Fitting a nanobody to a ThiS family protein

A protein surface that mixes greasy side chains with charged ones poses an awkward problem: a binder gains by shielding the first kind from water, but pays for burying the second without a partner. The target here, a ThiS family protein from Halarsenatibacter silvermanii, offers such a surface, and the binder was a 121-residue nanobody. All structures and outcomes below were computed rather than measured, and real binding may differ.

Target sequence: MKVRVRLFGHLKNYRPEESRETEIDLPAGSQLGDLVDELEIPREELQFSLLLVNGNQADLDKTLQKEDLVSFATVAEGG

Starting nanobody: QVQLVESGGGLVQAGGSLRLSCAASGYLSSVLFIGWFRQAPGKEREGVAAMNNGGTGALYADSVKGRFTISRDKGKNTVYLQMDSLKPEDTATYYCAAATEGFDISDVDQWGQGTQVTVSS

Numbering runs sequentially along each chain, not by an antibody scheme. Every substitution was made in the binder, whose binding loops are CDR1, CDR2 and CDR3.

In the first trial, binding after D to L at position 107, in CDR3, was predicted to be worse than that of the starting design. A negative charge gave way to a greasy side chain, but neither version could be placed reliably on the target, so contacts cannot explain the result.

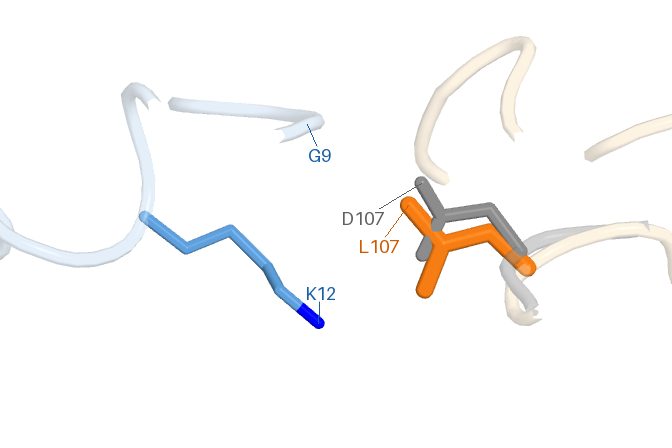
D to L at position 107, the old binder overlaid on the new pose, with the old side chain gray, the new one orange and target G9 and K12 blue. Throughout, dashed lines are the polar contacts of just the one model drawn; only those that persist from model to model count as bonds in the text.

The next variant combined F to L at position 33, in CDR1, with T to D at position 56, in CDR2, and the computed verdict was stabilizing relative to the start. A credible pose appeared: binder L33 brushed target L50, L52 and A73, while binder D56 lay against target Q57 and hydrogen-bonded to its backbone. Either could have been responsible, and both were kept.

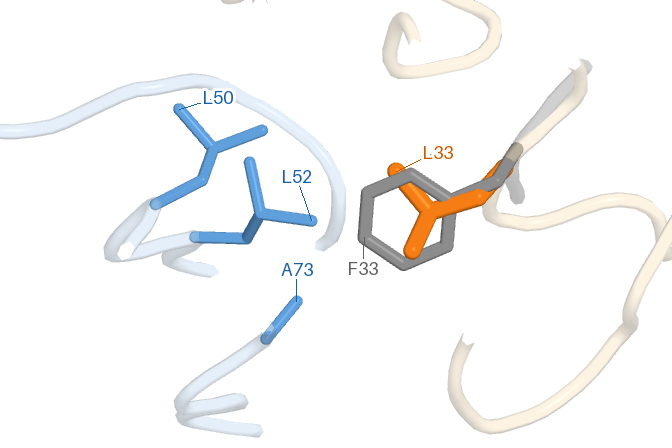
F to L at position 33, beside target L50, L52 and A73.

Against the best design so far, A to L at position 50, in CDR2, likely won on predicted binding. Alanine had only grazed target V75, whereas leucine nestled against target L50 and V75. The longer side chain probably covered more of this hydrophobic patch, and it was carried forward.

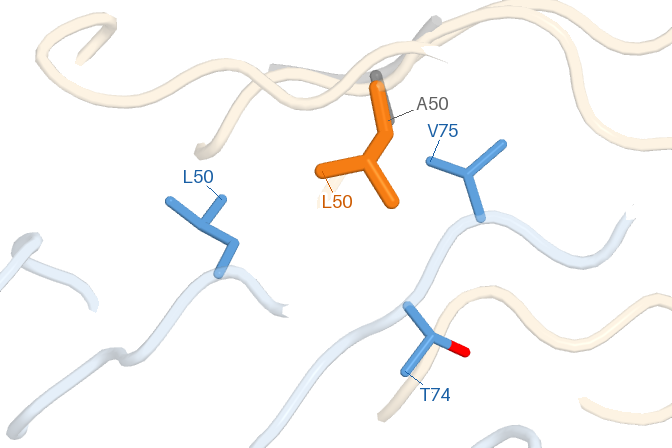
A to L at position 50, beside target L50, T74 and V75.

Binding after N to S at position 52 and E to R at position 101 was predicted to be far worse, with no dependable pose. Binder N52 had touched target L52 and hydrogen-bonded to the target's G55 backbone. In CDR3, E101 had met target R6 and F8 and formed a salt bridge with R20, so an arginine there may have been repelled. Both substitutions were dropped.

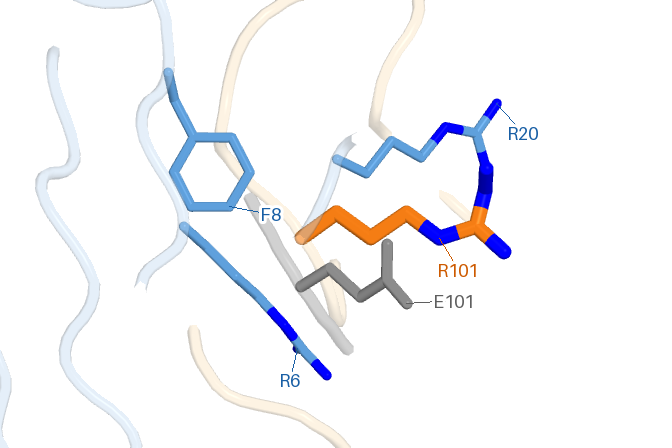
E to R at position 101, with target R6, F8 and R20.

For L to G at position 59 with E to L at position 101, the computed verdict was strongly destabilizing, and the pose became uncertain. In CDR2, L59 had stretched across target F48, S49, L50, T74 and V75. This variant removed that side chain along with the charge facing target R20, so the blame could not be divided.

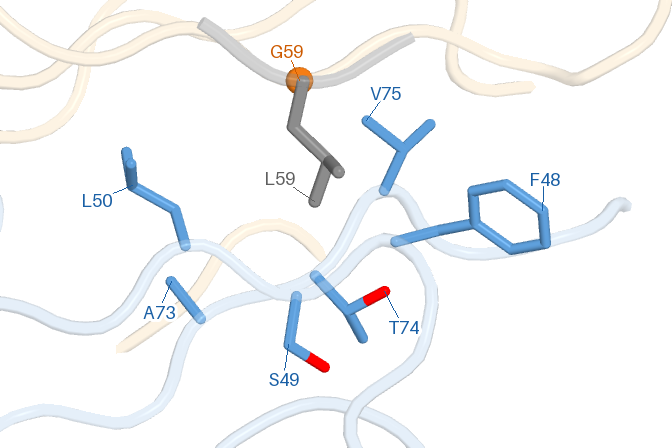
L to G at position 59, with target F48, S49, L50 and V75.

Against the best design so far, L to H at position 50 plus A to V at position 58 likely lost on predicted binding. Histidine held on to target V75 but not target L50, perhaps because its polar ring suited the patch less well. Valine, like the alanine before it, merely skimmed target L50, and binder D56 stopped resting against target Q57.

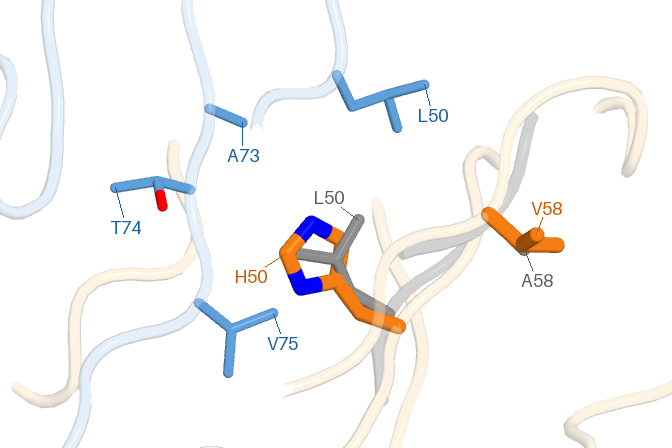
L to H at position 50 and A to V at position 58, near target L50 and V75.

Binding after L to F at position 59 alone was predicted to be far worse. No reliable pose remained, although the side chain was still hydrophobic. The rigid ring may have been too bulky for the space leucine had occupied beside target F48, L50 and V75.

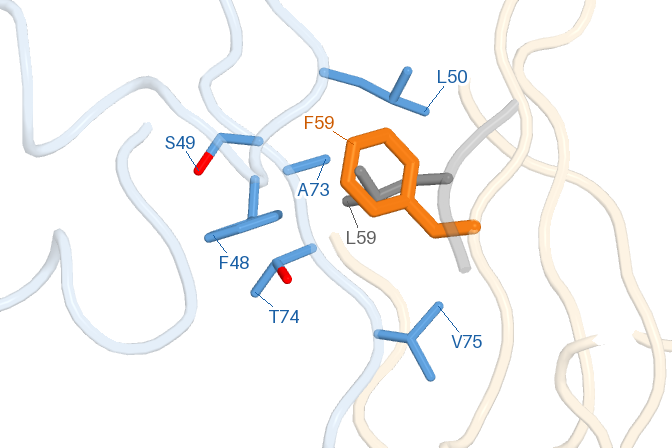
L to F at position 59, with target F48, S49, L50 and V75.

Another variant paired L to P at position 33 with L to V at position 50, and was modelled as strongly destabilizing, with no settled placement. Proline may have distorted CDR1 near target A73, and the shorter valine may have fallen short of target L50.

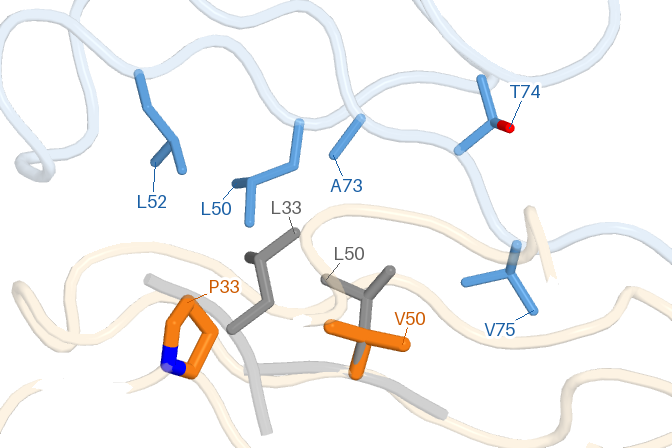
L to P at position 33 and L to V at position 50, overlaid on the earlier pose, with target L50, L52, A73 and V75.

Against the best design so far, L to Y at position 50 with L to F at position 59 likely lost heavily on predicted binding. Rings replaced leucines that had both leaned on target L50 and V75, and the pose became unreliable. Binder F59 had already done badly alone, so this said little about tyrosine.

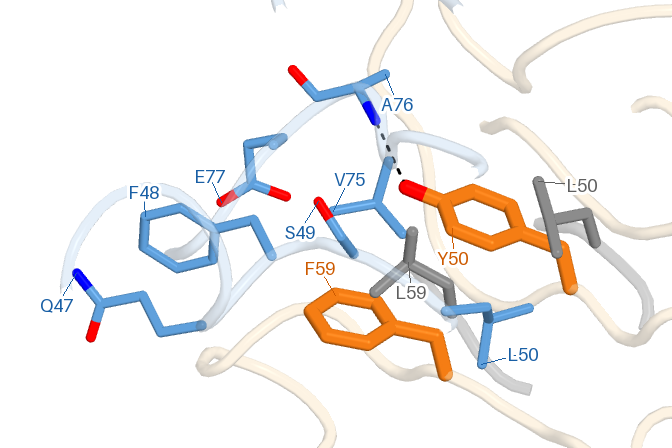
L to Y at position 50 and L to F at position 59, near target F48, L50 and V75.

Binding after L to W at position 33 and D to V at position 104 was expected to be far worse, again without a clear pose. In CDR3, D104 had formed a salt bridge with target K12 and a hydrogen bond to the target's G9 backbone. Valine's side chain can do neither, and tryptophan may also have crowded the interface.

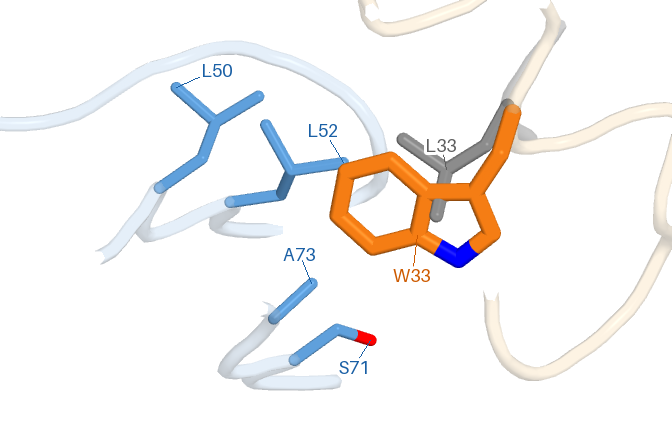
L to W at position 33, with target L50, L52, S71 and A73.

For L to A at position 59 with G to S at position 102, the computed verdict was stabilizing, and both were kept. Alanine retained only target S49, but the CDR3 serine pressed against target F8, which glycine had hardly reached. Binder N52 gained target L50 and binder D62 gained target F48, while binder E101 and D107 lost their packing against target R6 and F8, respectively. Leucine's broad contacts were apparently dispensable, at least alongside the serine.

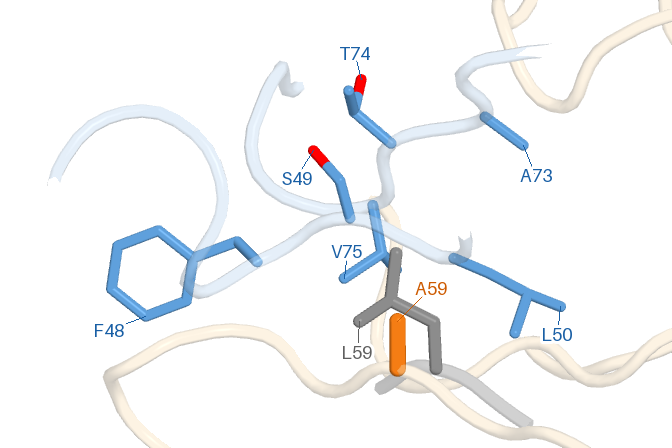
L to A at position 59, with target F48, S49, L50 and V75.

Against this updated design, L to I at position 33 with L to F at position 50 likely lost by a wide margin on predicted binding. Binder L33 had sat against target A73, and binder L50 against target L50, T74 and V75. No trustworthy pose survived these hydrophobic swaps, suggesting that shape mattered as well as greasiness.

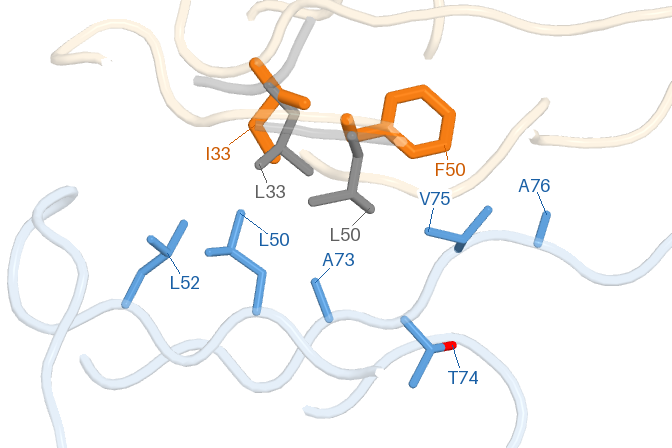
L to I at position 33 and L to F at position 50, near target L50, A73 and V75.

Binding after D to F at position 56 and F to Y at position 103 was predicted to be far worse, leaving the pose unresolved. Phenylalanine's side chain could not replace aspartate's hydrogen bond to the target's Q57 backbone. Binder F103 had only brushed target T74, though an added hydroxyl could have hurt too.

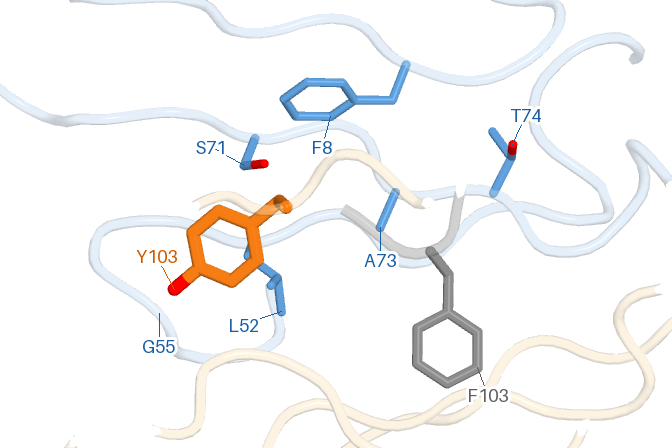
F to Y at position 103, overlaid on the earlier pose, with target F8, A73 and T74.

A variant with L to A at position 50 and S to G at position 102 was computed to be destabilizing. These reversions left only glancing contacts with target V75 and F8. Binder D104 and D107 picked up target F8, but binder L33 and N52 lost their packing against target A73 and L50, respectively, and binder D62 came near the like-charged target E77.

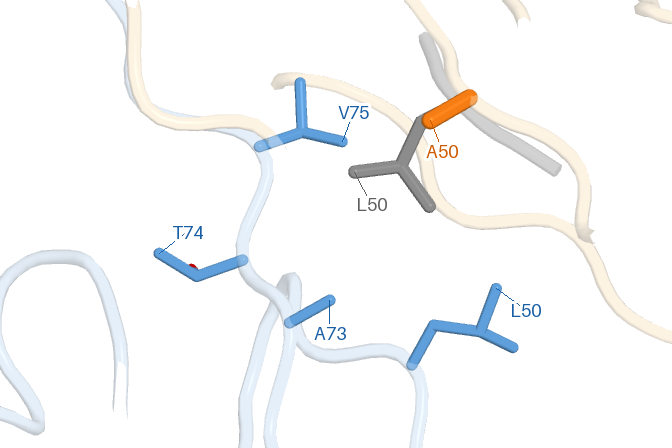
L to A at position 50, with target L50, T74 and V75.

Against the best design so far, N to H at position 52 with D to S at position 104 likely lost badly on predicted binding. Histidine kept target L52 and the G55 hydrogen bond but let go of target L50. Serine lost the bonds to target K12 and G9, and binder D56 parted from target Q57. These polar losses plausibly outweighed new contacts from binder A59 to target F48 and L50.

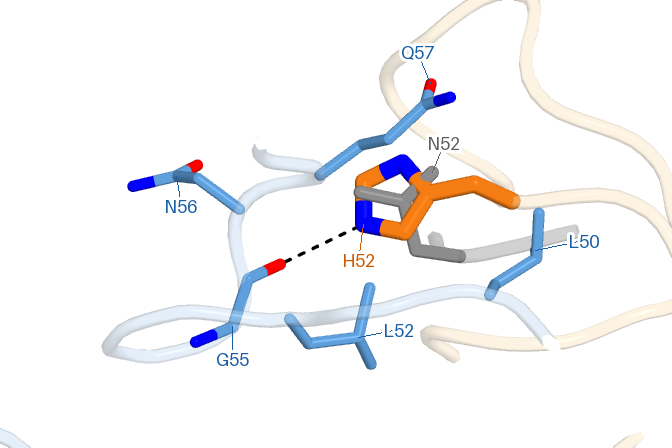
N to H at position 52, with target L50, L52, G55 and Q57.

Binding after D to E at both positions 56 and 104 was predicted to be worse. Binder E104 preserved the bonds to target G9 and K12 and added contact with F8, but binder E56 found no lasting partner. Binder N52 traded contact with target L50 for a hydrogen bond to the target's Q57 backbone. Extra length at position 56 seemed the likelier problem.

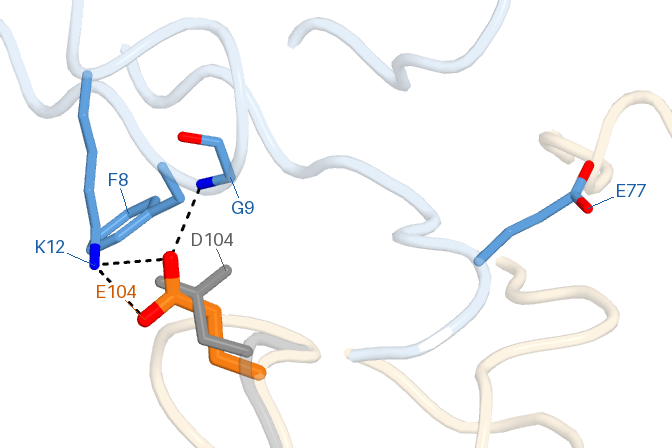
D to E at position 104, with target F8, G9, K12 and E77.

For G to A at position 54 with S to E at position 106, the computed verdict was stabilizing, and both were kept. Neither old residue had engaged the target consistently. Now E106, in CDR3, formed a salt bridge with target K12, while A54, in CDR2, grazed target G55 and N56. Binder D56 also gained packing and a hydrogen bond with target N56, so either loop could have supplied the gain.

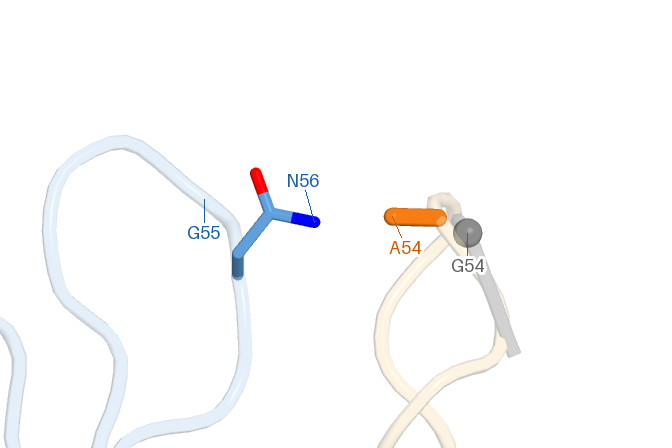
G to A at position 54, with target G55 and N56.

That design was the best overall, predicted to bind far better than the start, though its interface was modelled with only moderate confidence. It carried L33, L50, A54, D56, A59, S102 and E106.

Final nanobody: QVQLVESGGGLVQAGGSLRLSCAASGYLSSVLLIGWFRQAPGKEREGVALMNNAGDGAAYADSVKGRFTISRDKGKNTVYLQMDSLKPEDTATYYCAAATESFDIEDVDQWGQGTQVTVSS

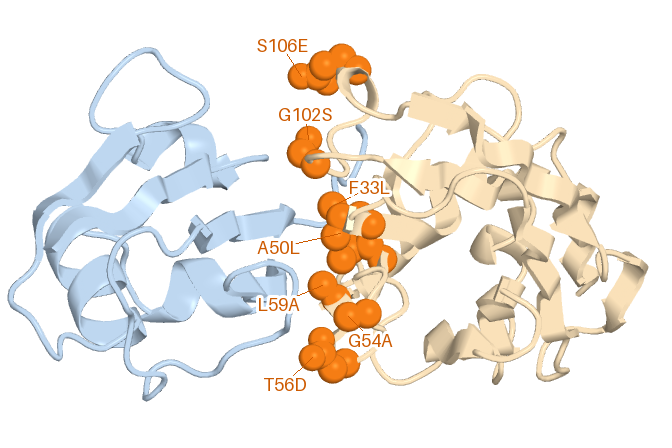
The final complex, with the target pale blue, the binder pale orange and side chains that differ from the start as orange spheres.

For this target, the predictions favor a compact hydrophobic center flanked by polar contacts. The clearest preference is leucine at binder position 50, covering target L50, T74 and V75. Binder L32 and L33 extend that cover to target L52 and A73, while alanine at 59 with serine at 102 suits target S49 and F8. Short hydrogen-bonding side chains, binder N52 and D56, meet the target backbone at G55 and Q57, and the nanobody framework adds contacts with target F48, A76 and E77.

In CDR3 the predictions favor acids: E101 facing target R6 and R20, D107 facing target R20, and D104 and E106 facing target K12. They argue against phenylalanine at 59 and leucine at 107. With less certainty, because these substitutions came in pairs, they also discourage rings at 50, replacing binder L33 or N52, enlarging binder D56, and removing the negative charge at 101 or 104.